Q: What chemical problem does this site pose?

A: The target, a GNAT acetyltransferase domain-containing protein from Pseudovibrio, offers helices with both nonpolar and basic side chains beside acidic strands and loops. The binder, a nanobody, has to meet all three chemistries. Structures and binding effects here are all computed, not measured.

Q: The target sequence is: MVVPIFRVAKVDDVSALLALEAHYMAELEPKNFERWRAAKATHRKRIEMMLIRTFVAEMADEIVGYCYWGLHKEKAHIFNMYVHADFRRYGLAKCLLERTEEDILKKGFSLWTFCPLSTQPAKVFIEQLGYQLQRDDGEHMHMVKERAG

The starting nanobody is: QVQLVESGGGLVQAGGSLRLACIASGRTFLLVHMAWFRQAPGKEREFVAAILWDEGSTYYGESVKGRFTISRDNAKNTVYLQMNRLKPEDTAVYFCAANNRFSRRPDRPDKYQFWGQGTQVTVSS

Backbone model:
């Protein structure tokens, strides 16, 4: 059995991260996939710029999931989290989110948002991790989490 | 759910050229690494070349670097291996493979989930 490794992303991960983002788009935002693909160079540059706030899950030398955060309107925000479909039964999403939250806290933020796609299984899972639903616009849930620092 | 069919193998004299093709079927061609591996009788499977999804980076085994070129045509769902300056040592069954997990180790056969049936390449002196 291969033990997952969780770590901050590094420059050698950029091609794998771009490929995982393509999987996210094809699976979860298929109506936007061609527009995303047409802007692939821009997404590669964004990935490169965000590496220090990107966390990856690695199994058997494969990058199989990611989560990344940054500032949105001067507030901490988790921009996306994704685990490859073949690896979803290993608890990787929870661990990725926790590592990302640890970094947010370390950087001095005690309140952050996360806007995942609006599905019932995602809602149940993320609320169990301490997030509170603020609103649901039909495509995304707008969620918030606060930890006393 | 990805099916791979190779073509273009055959008999060629040393110094000659062949072009192999691997046609992929399935809805996820743009989402996979594609690679060629080869296996001579009694030998372990050897990495030949890989191309990352879409128009990604290419990688080559040391024994073929400079002589072989991998490319992909996304409109035709096809990966090509152009083999130039062929040597008798290149004689093998050539397999097309696909990996939908985006490994950083494109040279490892255990990272590929989908395999073609193989096409024979024979290089005579």

Numbering runs sequentially along each chain, and each mutant is compared with the parent, the best design so far. In the binder's CDR3, R104 forms salt bridges with target D13 and E58 near the like-charged R7 and K10, while R105 grazes D61. Would R104→E with R105→T hurt binding?

A: Yes, it's predicted to hurt. No reliable pose emerges, plausibly because glutamate would face acidic partners.

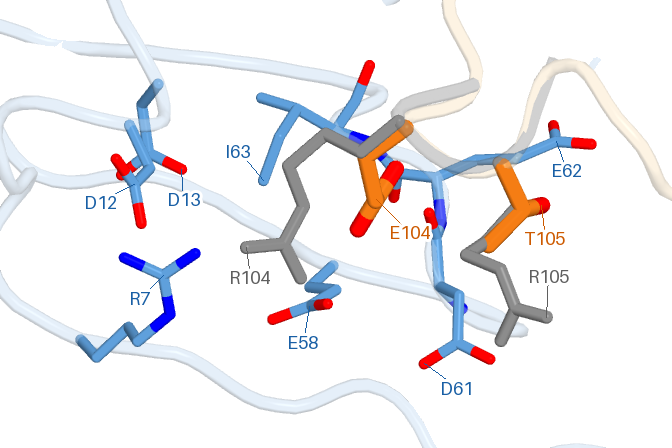
R104→E and R105→T overlaid on the parent's pose near D13, E58 and D61, with old side chains gray, new ones orange and target residues blue. Each close-up shows one of several predicted models, with close polar atoms joined by dashes; the text follows the consensus of the predictions, so the two can differ.

Q: CDR3's R101 packs against target E62 and F87 and pairs with D86. K111 pairs with E62 and hydrogen-bonds to A60's backbone. Are R101→F and K111→Y tolerated together?

A: No, predicted affinity falls, and the pose is uncertain. Aromatic rings probably cannot replace those salt bridges.

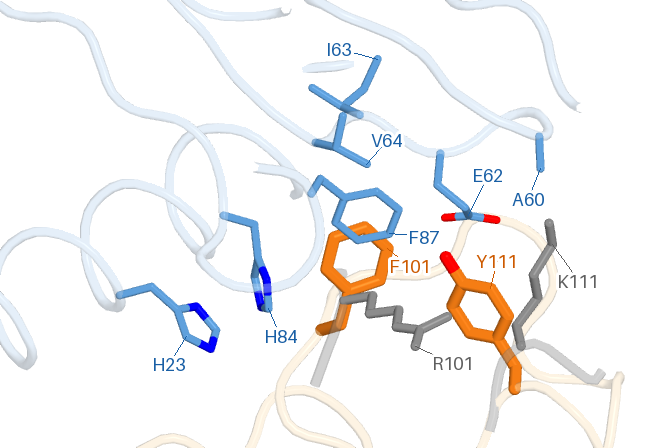
R101→F and K111→Y near target A60, E62 and F87.

Q: At those same acidic contacts, is combining R101→L, R104→E and K111→Y enhancing, neutral or detrimental?

A: Detrimental, by prediction, again without a dependable pose. Stripping positive charge opposite an acidic surface is the likely cause.

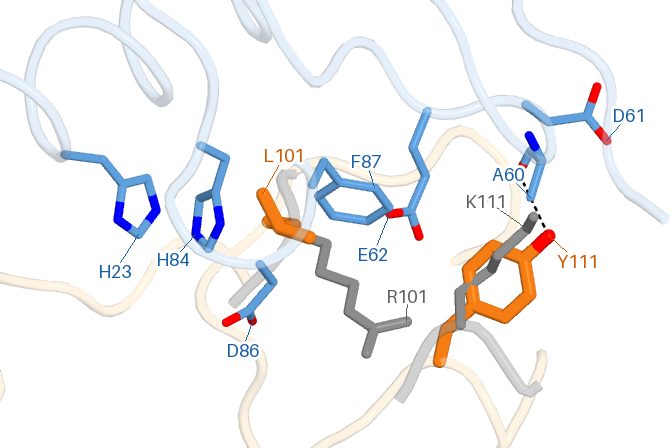
R101→L and K111→Y near target A60, E62 and D86.

Q: L30, in CDR1, rests against target R37. Does L30→Y make a weaker binder?

A: Not weaker; predicted to be far stronger, and it becomes the parent. Y30 packs on target H23 and A26 and takes over binder L31's backbone hydrogen bond to H23. Binder F29 now reaches A26, V32 reaches A19, and N100's backbone bonds to H23. The gain may come from reseating the whole loop.

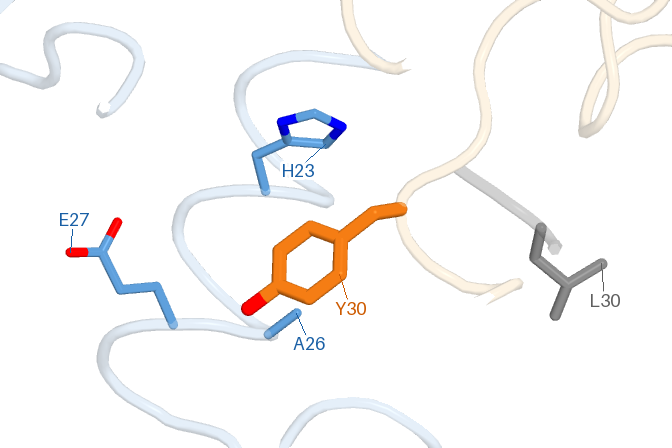
L30→Y near target H23 and A26, with the old binder overlaid on the new pose.

Q: CDR2's E55 packs on and hydrogen-bonds to target S15 and pairs with R44. Would E55→D bind any differently?

A: Yes, much more weakly in the prediction. Aspartate keeps the charge but seems too short, only brushing both partners. Binder D54 picks up R44 but loses its backbone bond to K40.

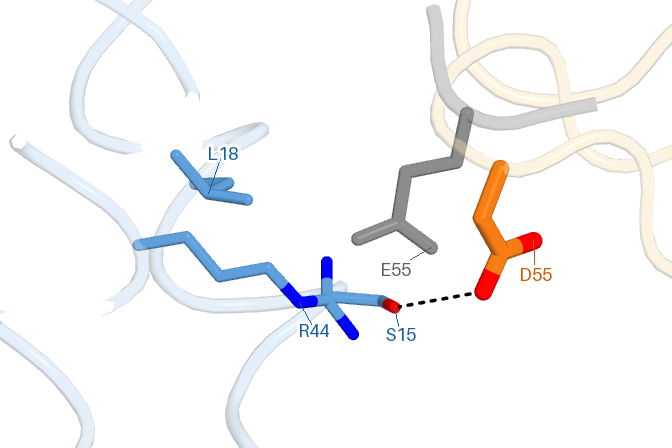
E55→D near target S15, L18 and R44.

Q: Y30 lies on target H23 and A26, and CDR2's D54 forms salt bridges with R37 and K40. Would Y30→I with D54→M hurt?

A: No, it should help, and both edits carry forward. I30 keeps only the backbone bond to H23. M54 packs on L18, W36 and K40, retaining a backbone bond to K40, and binder N100 gains a hydrogen bond to D86. Nonpolar packing may outweigh the salt bridges, though neither edit is isolated.

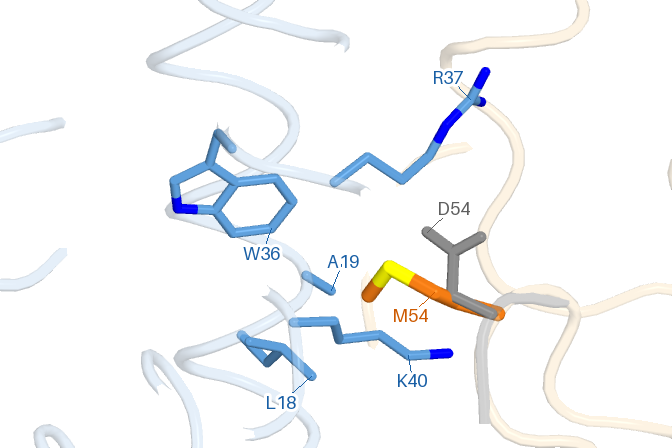
D54→M near target L18, W36 and K40.

Q: Binder W53 now has no stable contact, S103 grazes target D61 and E62, and R104 pairs with D13 and E58. Are W53→V, S103→T and R104→K tolerated?

A: Yes, predicted affinity even improves, making this the parent. V53 has no lasting contact either, while T103 hydrogen-bonds to D61's backbone. K104 gives up D13 but packs on E58 and D61, keeping the E58 salt bridge and a backbone bond to D61. A closer CDR3 fit may explain the joint gain.

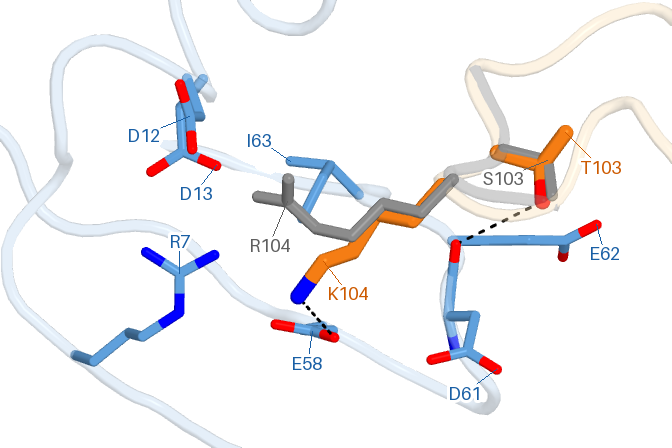
R104→K and S103→T near target E58, D61 and E62.

Q: V53 sits free, M54 covers target L18, A22, W36 and K40, and T103 bonds to D61. How would you classify V53→L, M54→D and T103→S together?

A: Strongly detrimental, as modelled. All three new residues merely skim the target, and binder F29 loses its packing. The missing methionine and threonine contacts probably contribute.

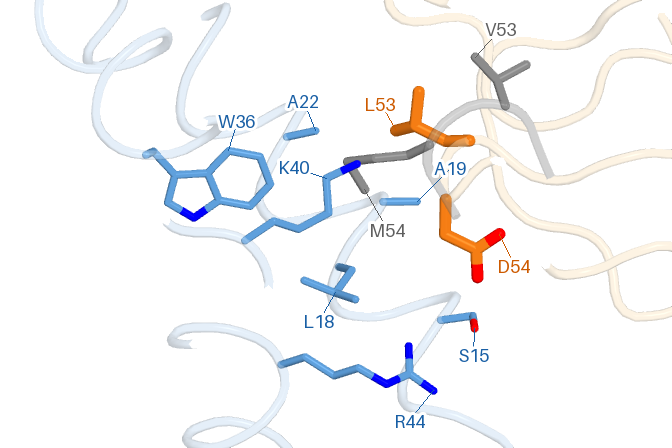
M54→D and V53→L near target L18, A22, W36 and K40.

Q: CDR2's L52 grazes target S15, and M54 fills its nonpolar patch. CDR3's F102 packs on S15 and A16, bonding backbone to backbone with I63. Do L52→R, M54→I and F102→R weaken binding?

A: Yes, a far weaker binder is predicted, with no trustworthy pose. Arginine may suit F102's uncharged surroundings poorly, but the blame cannot be divided.

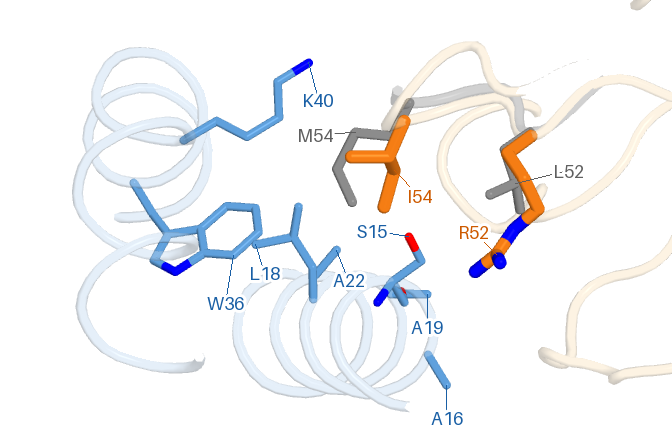
M54→I and L52→R overlaid on the parent's pose near target S15, L18 and W36.

Q: R101 now lies against target E62, H84 and F87, pairing with E62 and D86, while F102 covers S15 and A16. Would R101→A with F102→L change binding?

A: Yes, it should be much weaker. The complex cannot be placed reliably, perhaps because both a charged anchor and a ring are gone.

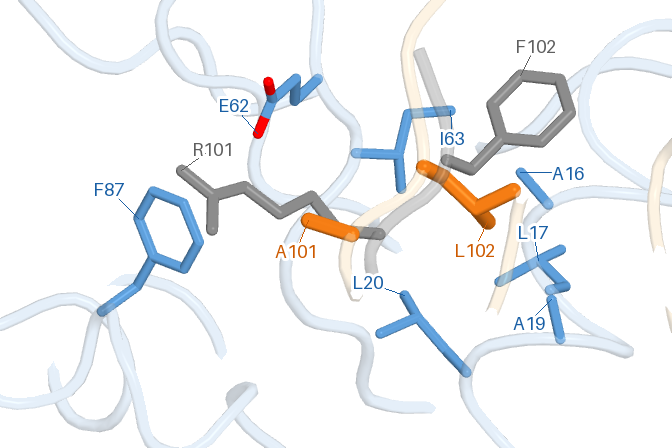
F102→L and R101→A near target A16, E62 and F87.

Q: CDR1's F29 packs on target A26 and F33, and M54 on the patch around W36. Would F29→L with M54→S hurt?

A: Yes, a loss is expected. L29 keeps only F33, and S54 only the backbone bond to K40. The smaller side chains apparently cover too little of the helices.

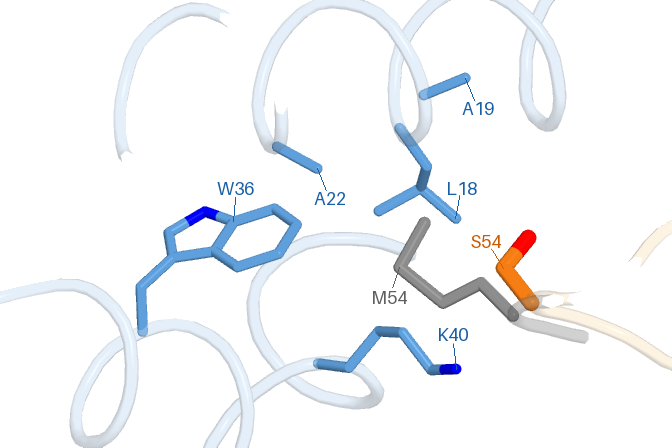
M54→S near target L18, A22, W36 and K40.

Q: Is L52→M tolerated, where leucine only brushes target S15?

A: No, modelled affinity drops. M52 packs on S15 and binder F102 gains I63, so the contacts don't explain it.

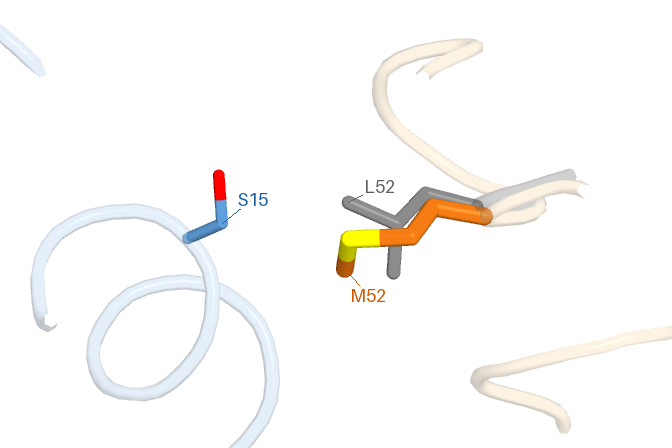
L52→M beside target S15.

Q: T103 hydrogen-bonds to the backbone of target D61. Is T103→Q enhancing, neutral or detrimental?

A: Detrimental, in the prediction. Q103 packs on and bonds to E62, but the pose shifts, costing binder M54 its packing on K40, E55 its packing on S15 and N100 its bond to H23. The longer side chain probably pushes the binder out of place.

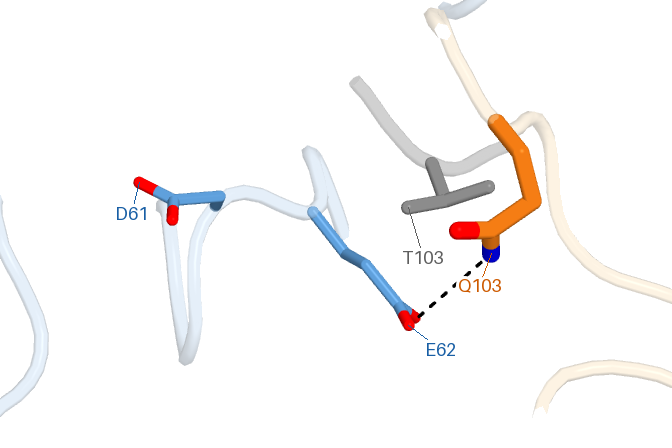
T103→Q near target D61 and E62.

Q: With F102 resting on target S15 and A16, does F102→I alone make a weaker binder?

A: Yes, a much weaker one is predicted, with no convincing pose. Nonpolar character seems insufficient here, and phenylalanine's shape probably matters.

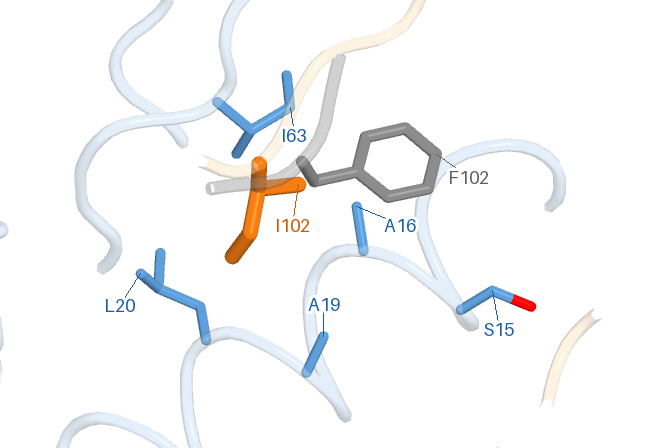
F102→I near target S15, A16 and I63.

Q: E55 holds target S15, L18 and R44, R101 pairs with E62 and D86, and F102 covers S15 and A16. Would E55→L, R101→A and F102→Y bind differently?

A: Yes, far more weakly, as computed. Y102 preserves the ring's contacts and adds packing on I63, but L55 keeps only packing and A101 hardly reaches anything. The lost salt bridges are the likeliest cause.

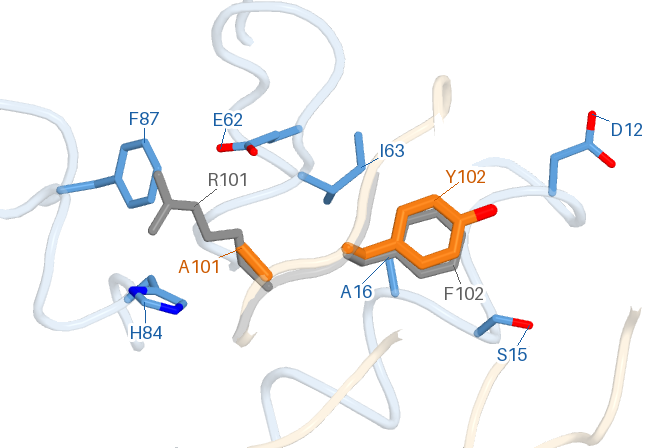
F102→Y and R101→A near target A16, E62 and F87.

Q: I30's backbone bonds to target H23, F102's to I63, and K104 engages E58 and D61. Would I30→Y, F102→Y and K104→H hurt?

A: Yes, they're predicted to hurt badly. Y30 regains packing on H23 and A26, but Y102 loses the I63 bond and H104 touches only D12. Loosening CDR3's backbone pairing probably outweighs the added packing.

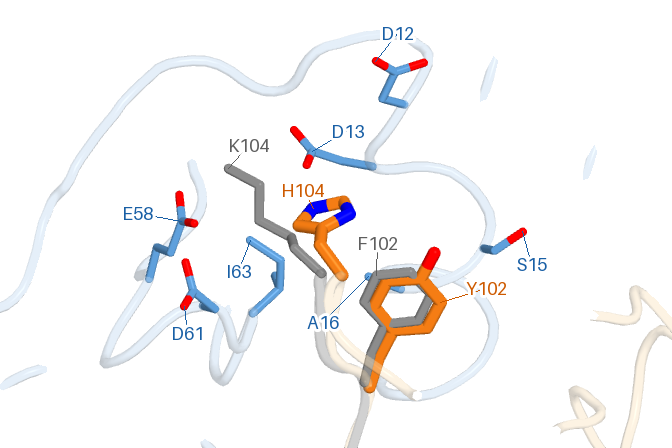
F102→Y and K104→H near target D12, E58, D61 and I63.

Q: M54 packs around target W36, and K104 on E58 and D61. Is reverting both, M54→D and K104→R, tolerated?

A: No, predicted affinity falls sharply. D54 trades its packing for a salt bridge with R44, and R104 leaves E58 and D61 for D12 and D13. The new ion pairs seem a poor substitute for the lost packing and backbone bonds.

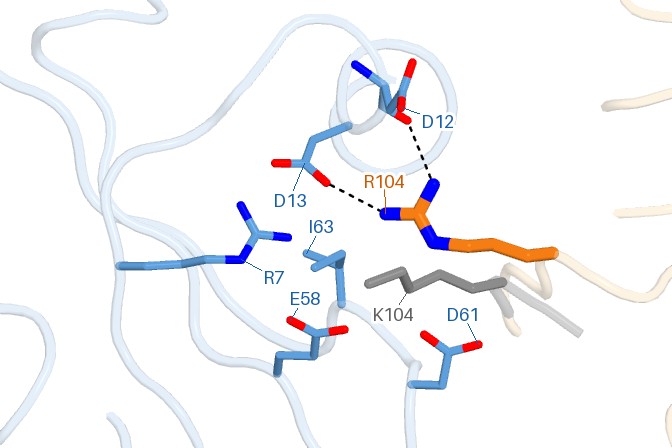
K104→R near target D12, D13, E58 and D61.

Q: Which design comes out best?

A: The one carrying L30→I, W53→V, D54→M, S103→T and R104→K, predicted to bind far better than the start, with a confidently modelled interface.

Its sequence is: QVQLVESGGGLVQAGGSLRLACIASGRTFILVHMAWFRQAPGKEREFVAAILVMEGSTYYGESVKGRFTISRDNAKNTVYLQMNRLKPEDTAVYFCAANNRFTKRPDRPDKYQFWGQGTQVTVSS

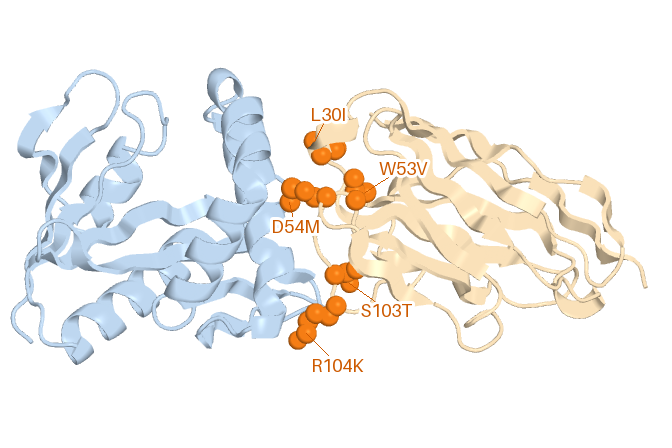
The final complex, with the target pale blue, the binder pale orange and side chains that differ from the start as orange spheres.

Q: What does this target want from a binder?

A: Along the helices, the predictions favor nonpolar packing: binder F29 on target A26 and F33, M54 on L18, A22, W36 and K40, and F102 on S15 and A16. Position 30 bonds to H23 through its backbone, with tyrosine or isoleucine, and position 55 needs glutamate's reach to S15 and R44.

On the acidic side, they favor R101 against target E62 and D86, K104 against E58 and K111 beside A60 and E62. Compact T103 bonds to D61, and N100 links H23, H84 and D86.

They disfavor removing CDR3's positive charges, shortening E55, putting glutamine at 103, methionine at 52 or isoleucine at 102. The preferences at 29, 54, 101, 104 and 111 are less certain, because those positions change only alongside others.